The target is a quercetin 2,3-dioxygenase C-terminal cupin domain-containing protein from Mucilaginibacter, possibly just one domain of it. The site centres on its N-terminal stretch and a nearby strand, a largely nonpolar surface met by a helical minibinder of 79 residues.

Target sequence: MIGFPLRVNYKQQDYIYYIISAPSKKSPTIEILLDGKNHTLILNENKLWMEEAPEENTVLEPGLILAISRAVTLRYPI

Starting binder: SSKEIAEIFMKNPELQKMWLKADDVQEKLLEELYEKFPKIAKKIAAYFDKKIAEAGAKLDVEELEKIVKELEEVLKALQ

Structure prediction before any mutation:
């Protein structure tokens, strides 16, 4: 369900995020909310969701992005 | 809107915690059921999915807690 809390485990820590905008065939992007901050993920040529143009003070650790990408792919299979 | 729903959960830690607890216990229960009783697992999954979704839509922490207790009792009975 979009807007409801989701959990991902990374480095033995739980992170809670929300999917605010779902992808479509016309827009292969999602918006997520993590720690009160928006992040835009875009599907790259390797079929991974990666962060697009992050703000300097909101950049997510690459491993966390990969964990979220895996969870997003389960919800929106490519 | 999905942003409004997310903001409600962010502003209500008790609701958020109970929602995530319900989801976690349901996942564990379904793993046990799919292994031991695959024919009924889908039906039980649908039952709890509906209850959790309805309680979540109402932002009902007490109902979510009641559902968690029911899930935990069923899970304990399978173990």
């Amino acid at each position: 369900m979009i807007g409801f809390p989701l959990r991902v485990n990374y480095k033995q820590q739980d992170y809670i995020y929300y999917i605010i905008s779902a992808p479509s065939k016309k827009s292969p992007t999602i918006e997520i909310l993590l720690d009160g901050k928006n992040h835009t993920l875009i599907l790259n040529e390797n079929k991974l969701w990666m962060e697009e143009a992050p703000e300097e003070n909101t950049v997510l650790e690459p491993g966390l992005i990969l964990a979220i990408s895996r969870a997003v792919t389960l919800r929106y299979p490519i | 809107s999905s942003k409004e729903i997310a903001e409600i959960f962010m502003k209500n830690p008790e609701l958020q915690k109970m929602w995530l607890k319900a989801d976690d216990v349901q996942e564990k229960l379904l793993e046990e059921l799919y292994e031991k009783f695959p024919k009924i697992a889908k039906k039980i999954a649908a039952y709890f999915d509906k209850k959790i979704a309805e309680a979540g839509a109402k932002l009902d922490v007490e109902e979510l807690e009641k559902i968690v207790k029911e899930l935990e009792e069923v899970l304990k009975a399978l173990q």

All structures and binding effects here are computational predictions, with no experimental measurement behind them. Target residues are always labelled as such; all others are the binder's.

The first mutant combines S2Y and A6D in helix 1. S2 touches target I2 and I20 and hydrogen bonds to the latter's backbone, while A6 lies against target G3 and Y18. Predicted affinity decreases, and the starting design remains the running best. No reliable pose emerges. Tyrosine may be too large to replace serine's hydrogen bond, and aspartate may put a charge where water cannot easily reach it.

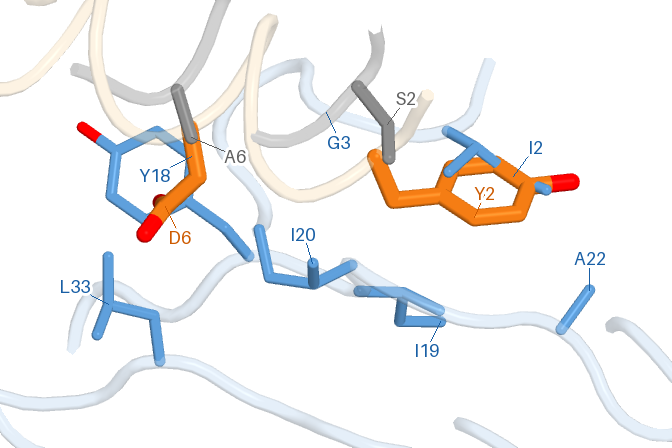
S2Y and A6D overlaid on the earlier pose near target I2, G3, Y18 and I20, with old side chains gray, new ones orange and target residues blue. In every panel, a dashed line is a polar contact in that particular model; only those that persist from model to model count as bonds in the text.

Q26R in helix 2 and D49V in helix 3 replace residues with no steady target contact. The modelled interface improves, and this becomes the running best. V49 grazes target M1, while R26 sits near the like charge of target R75. Trading a carboxylate for a nonpolar group beside methionine may help, though such marginal contacts explain little.

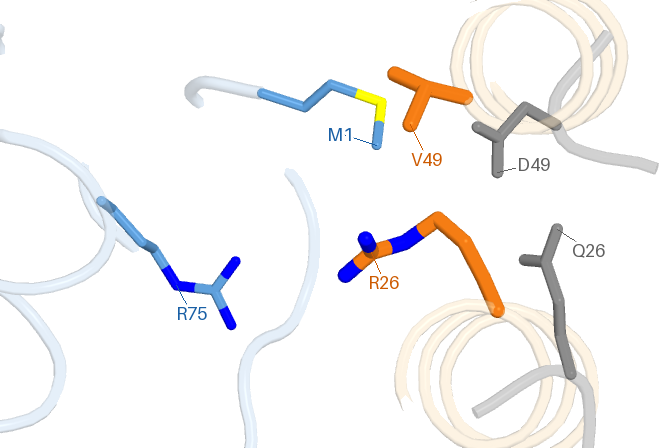
Q26R and D49V with target M1 and R75.

Next come I5M and L20D. I5 rests on target G3 and F4, and L20, in helix 2, on target P5, L6, R7 and I16. The pair is predicted to diminish binding sharply and is dropped. The binder has no dependable placement. Aspartate is the likelier cause, being short and charged where leucine covers a broad nonpolar patch.

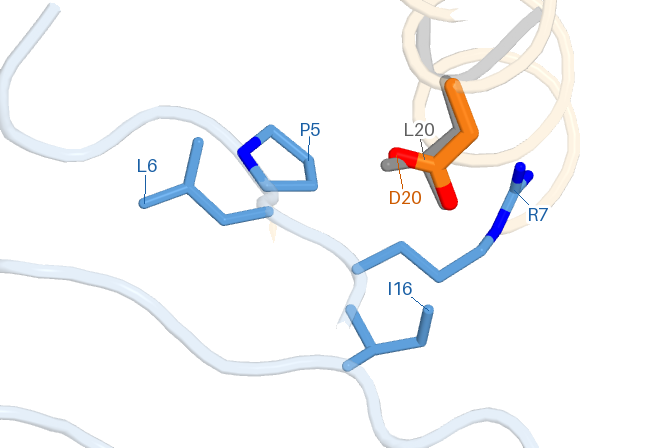
L20D overlaid on the earlier pose, with target P5, L6, R7 and I16.

K3R is paired with Q16D. K3 only brushes target I20 and N38, whereas Q16 lies on target P5 and hydrogen bonds to target Y18. Predicted affinity decreases steeply, so neither is kept. The pose is uncertain, but aspartate plausibly lacks glutamine's reach and brings charge close to the proline ring.

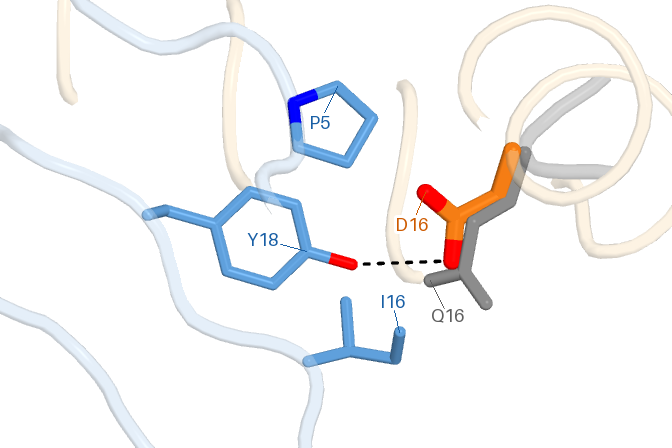
Q16D with target P5, I16 and Y18.

S2H and W19H alter both of the first two helices. S2 touches target I2 and I20; W19 covers target M1, F4 and P5 and hydrogen bonds to that proline's backbone. The modelled interface deteriorates, leaving the running best unchanged. No convincing complex forms. Histidine probably offers too little nonpolar surface to replace tryptophan, and may also crowd position 2.

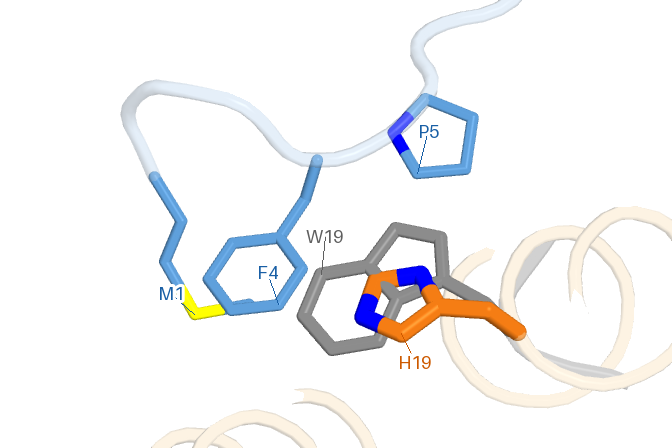
W19H with target M1, F4 and P5.

A6G and Q16S shorten two side chains that meet target Y18. A6 also packs against target G3, with a backbone hydrogen bond, and Q16 touches target P5. Predicted affinity decreases greatly, and the mutant is set aside. Its placement is unresolved. Glycine may loosen the helix, while serine is likely too short to reach the tyrosine.

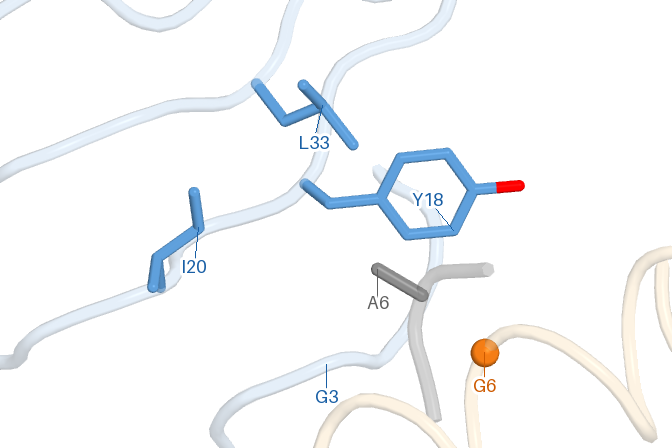
A6G with target G3, Y18, I20 and L33.

A6P comes with F9Y, both in helix 1. A6 contacts target G3 and Y18, and F9 spans target F4, P5 and Y18. Predicted affinity is essentially unchanged, and the running best stands. Y9 retains phenylalanine's partners, while P6 keeps alanine's packing and adds target L33 but lacks the backbone hydrogen bond. A compact nonpolar residue and a conserved aromatic ring apparently suffice.

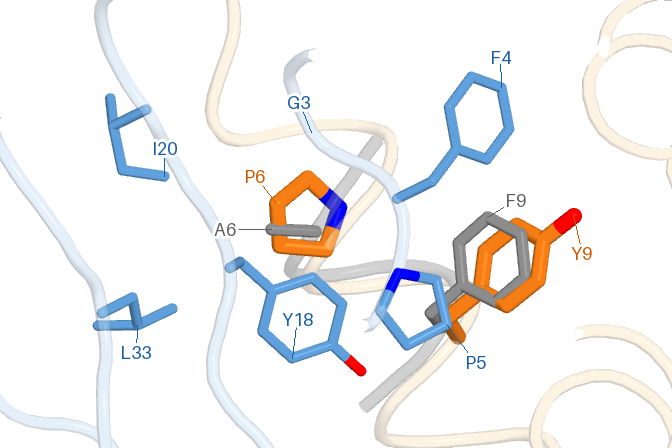
A6P and F9Y with target G3, F4, P5, Y18 and L33.

A6F and V49E change the alanine against target G3 and Y18 and the valine grazing target M1. The modelled interface deteriorates badly, and both are discarded. No pose can be trusted. Phenylalanine may not fit where the helix runs so close to the target, and glutamate restores a negative charge at position 49.

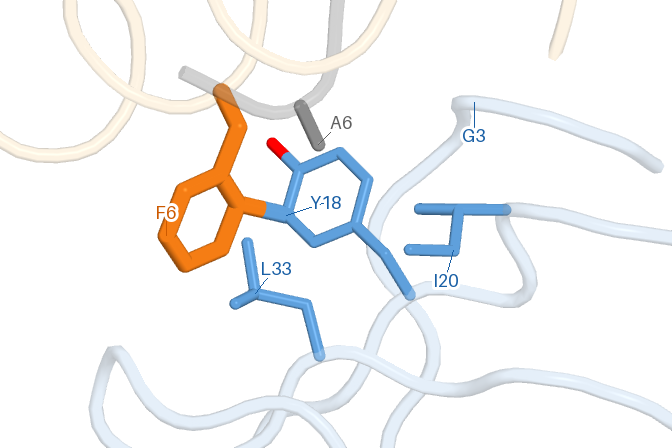
A6F with target G3, Y18, I20 and L33.

W19H returns, now with A57T. W19 lies across target M1, F4 and P5, while A57 in helix 3 makes only glancing contact with target F4. This combination is predicted to diminish binding strongly and is not kept. Docking is again uncertain. The shared mutation suggests that the large indole ring matters, although threonine could contribute.

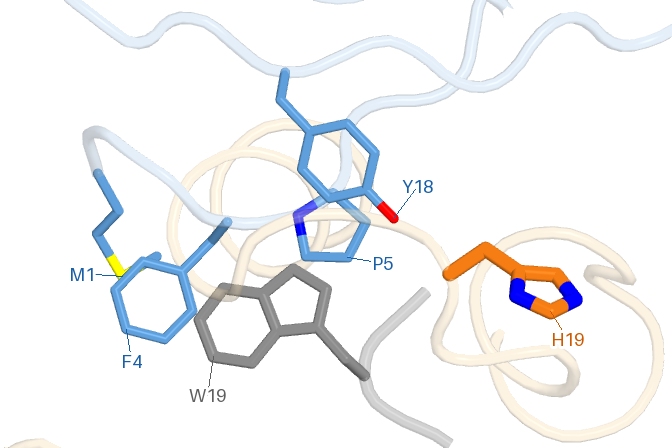
W19H overlaid on the earlier pose, with target M1, F4, P5 and Y18.

W19L and L20Y change neighbours that together cover target M1, F4 through R7, and I16. Predicted affinity decreases heavily, so the running best holds. The model finds no settled arrangement. Leucine cannot supply the indole's hydrogen bond and tyrosine may overfill position 20, suggesting that shape matters as well as hydrophobicity.

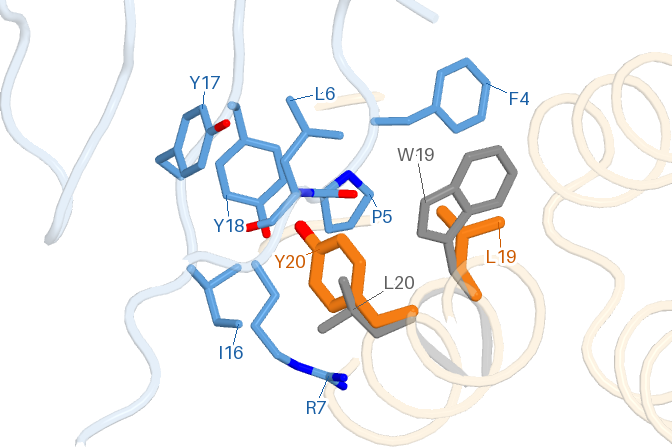
W19L and L20Y overlaid on the earlier pose, with target F4, P5, L6, R7 and I16.

F9P and Q16D replace residues that both touch target P5 and Y18, with F9 also reaching target F4. The modelled interface deteriorates severely, and neither is carried forward. There is no credible pose. Proline removes the aromatic ring and probably disrupts the helix, compounding any cost of the aspartate.

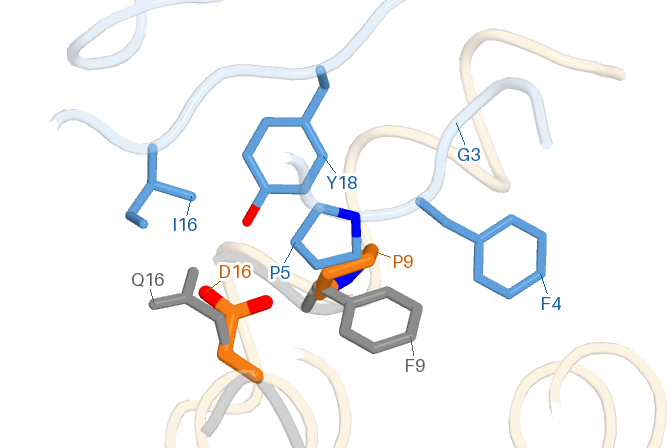
F9P and Q16D overlaid on the earlier pose, with target F4, P5, I16 and Y18.

I5R and F9G lie one helical turn apart, where I5 meets target G3 and F4, and F9 meets target F4, P5 and Y18. A large decrease in predicted affinity rules the mutant out. Its binding mode is undefined. Adding a charge and deleting a ring likely strip away the nonpolar cover for target F4.

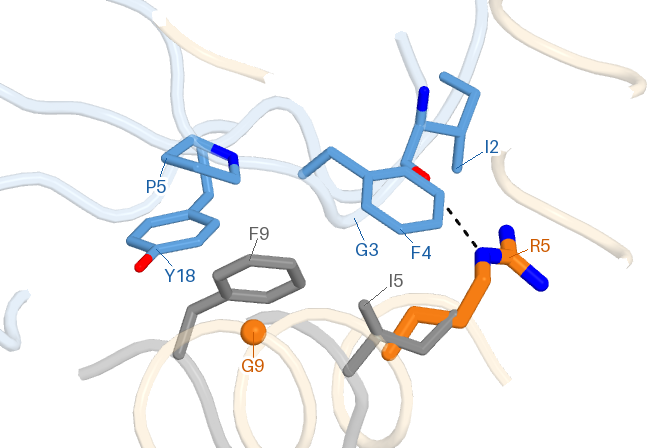
I5R and F9G with target G3, F4, P5 and Y18.

M18A and A22V affect helix 2 residues that make no lasting target contact. They are predicted to boost binding greatly, giving a new running best. Neither new side chain contacts the target steadily, but E27 now forms a salt bridge with target R75 and touches target L74, and R26 packs against target R75. F9 loses contact with target Y18. Altered packing within the binder may bring helix 2 closer to the target's helix.

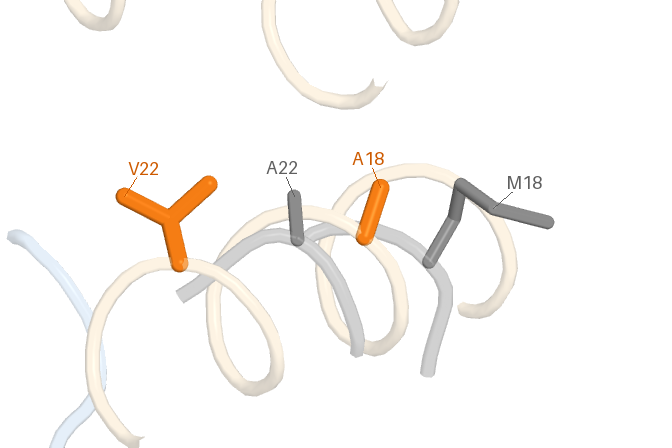
M18A and A22V, with no target residue close enough to be drawn.

In helix 3, Y47F changes a residue with no steady target contact, and A53N one that touches target M1. The modelled interface is about the same, so the running best is retained. N53 still meets target M1, and F47 stays out of the interface. Q16 gains target I16 while W19 loses target M1, changes that may offset each other.

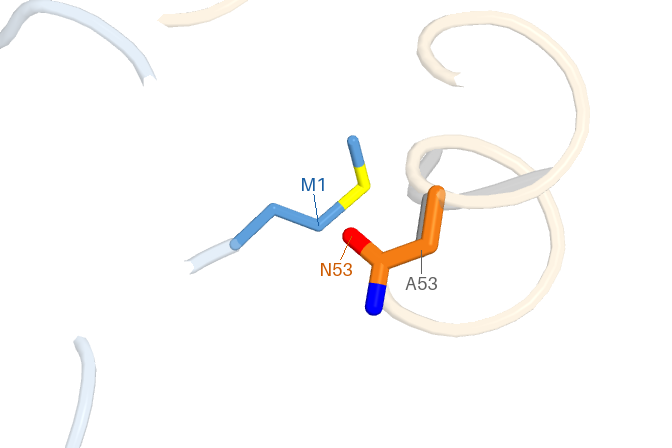
A53N with target M1.

A6N is combined with D23Q. A6 touches target Y18 and shares a backbone hydrogen bond with target G3; D23 in helix 2 forms a salt bridge with target R75. Predicted affinity decreases drastically, and the pair is rejected. No clear pose remains. Asparagine may be too polar for position 6, and glutamine lacks the charge to pair with arginine.

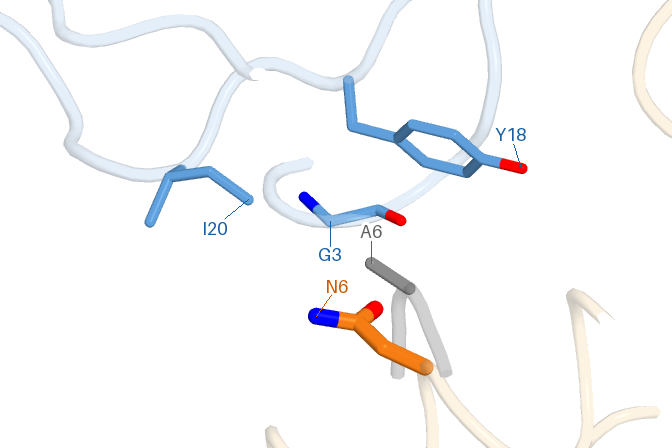
A6N overlaid on the earlier pose, with target G3, Y18 and I20.

D23T and K42R replace the aspartate paired with target R75 and a helix 3 lysine resting on target P77. The modelled interface deteriorates, and the running best stays. Neither new residue holds a target contact. R26 also leaves target R75 and E27 leaves target L74, although helix 1 regains some packing. The salt bridge may help hold this side of the interface together.

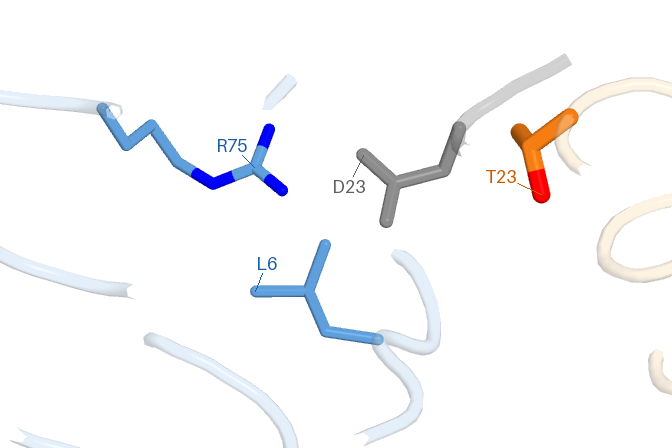
D23T with target L6 and R75.

L20A and L30F alter two helix 2 leucines, the first on target P5, L6, R7 and I16, the second on target L74 and R75. They are predicted to diminish binding substantially and are left behind. The complex cannot be placed with confidence. Alanine probably leaves a gap, while phenylalanine may crowd the target's helix.

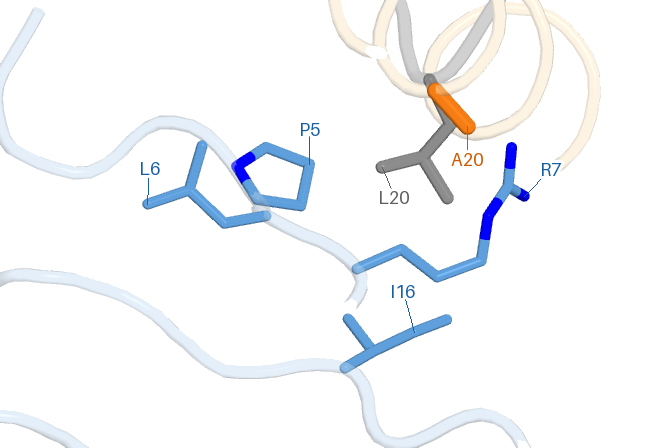
L20A overlaid on the earlier pose, with target P5, L6, R7 and I16.

V25E and K28R change helix 2 positions without steady target contacts. Predicted affinity increases, making this the running best. Both remain outside the interface. S2 gains a hydrogen bond to the backbone of target I2, and I5 shifts from target F4 toward target M1 and I2. A6 loses its backbone hydrogen bond, and W19 its contact with target M1. These exchanges do not clearly explain the gain; an E25 and R28 ion pair might stabilize the helix.

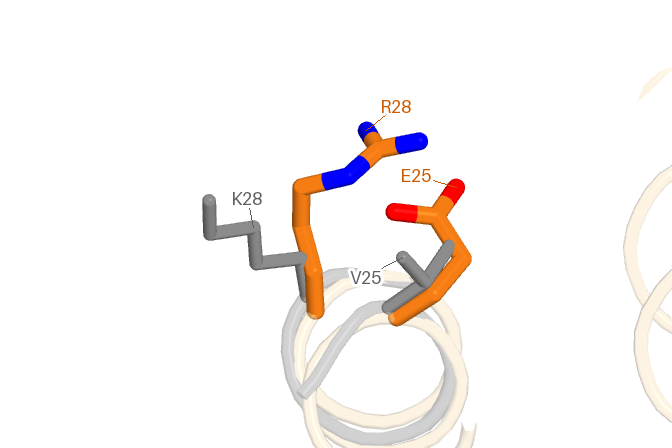
V25E and K28R, with no target residue near enough to be shown.

Q16N and L30V each remove a methylene group. Q16 touches target P5 and I16 and hydrogen bonds to target Y18, while L30 lies on target L74 and R75. The modelled interface deteriorates, and neither is adopted. N16 keeps the hydrogen bond and target P5 but loses target I16, and V30 only skims target L74. R26 and E27 also stop packing against target R75, so side-chain length appears to matter at one or both positions.

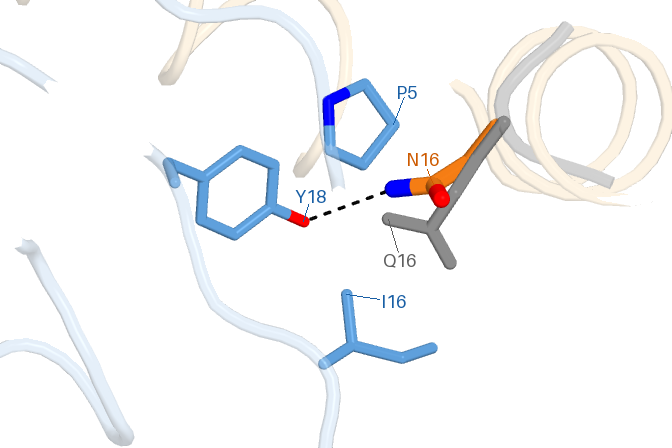
Q16N with target P5, I16 and Y18.

The best design overall carries M18A, A22V, V25E, Q26R, K28R and D49V. Its modelled interface is confident and greatly improved over the start.

Final binder: SSKEIAEIFMKNPELQKAWLKVDDERERLLEELYEKFPKIAKKIAAYFVKKIAEAGAKLDVEELEKIVKELEEVLKALQ

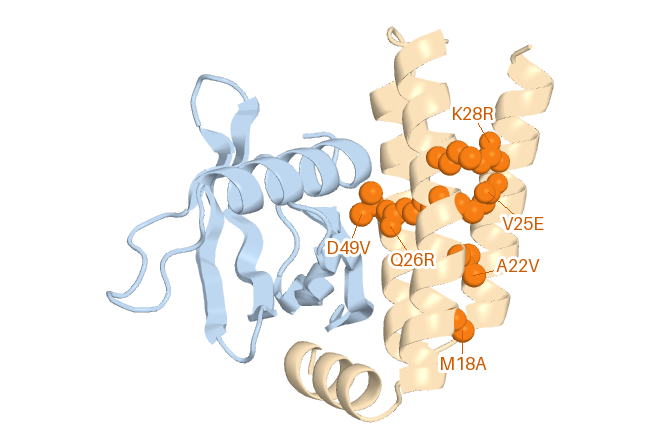
The final complex, with the target pale blue, the binder pale orange and side chains that differ from the start as orange spheres.

The predictions favor preserving a closely fitted, nonpolar core over the target's N-terminal stretch and target Y18. That means a hydrophobic residue at 5, a compact nonpolar one at 6, phenylalanine or tyrosine at 9, tryptophan at 19 and leucine at 20. Serine at 2 and glutamine at 16 supply hydrogen bonds with suitable reach. Around this core, D24 pairs with target R7, D23 and E27 pair with target R75, and L30 covers target L74. Helix 3 adds lighter contacts, including K42 on target P77 and V49 on target Y76.

Because mutations came in pairs, these individual preferences remain inferences. The predictions argue against putting charge in the core, enlarging positions 2 or 6 with aromatic rings, shrinking the main contact residues, or neutralizing D23. They favor seeking gains at positions with little direct target contact, especially along helix 2.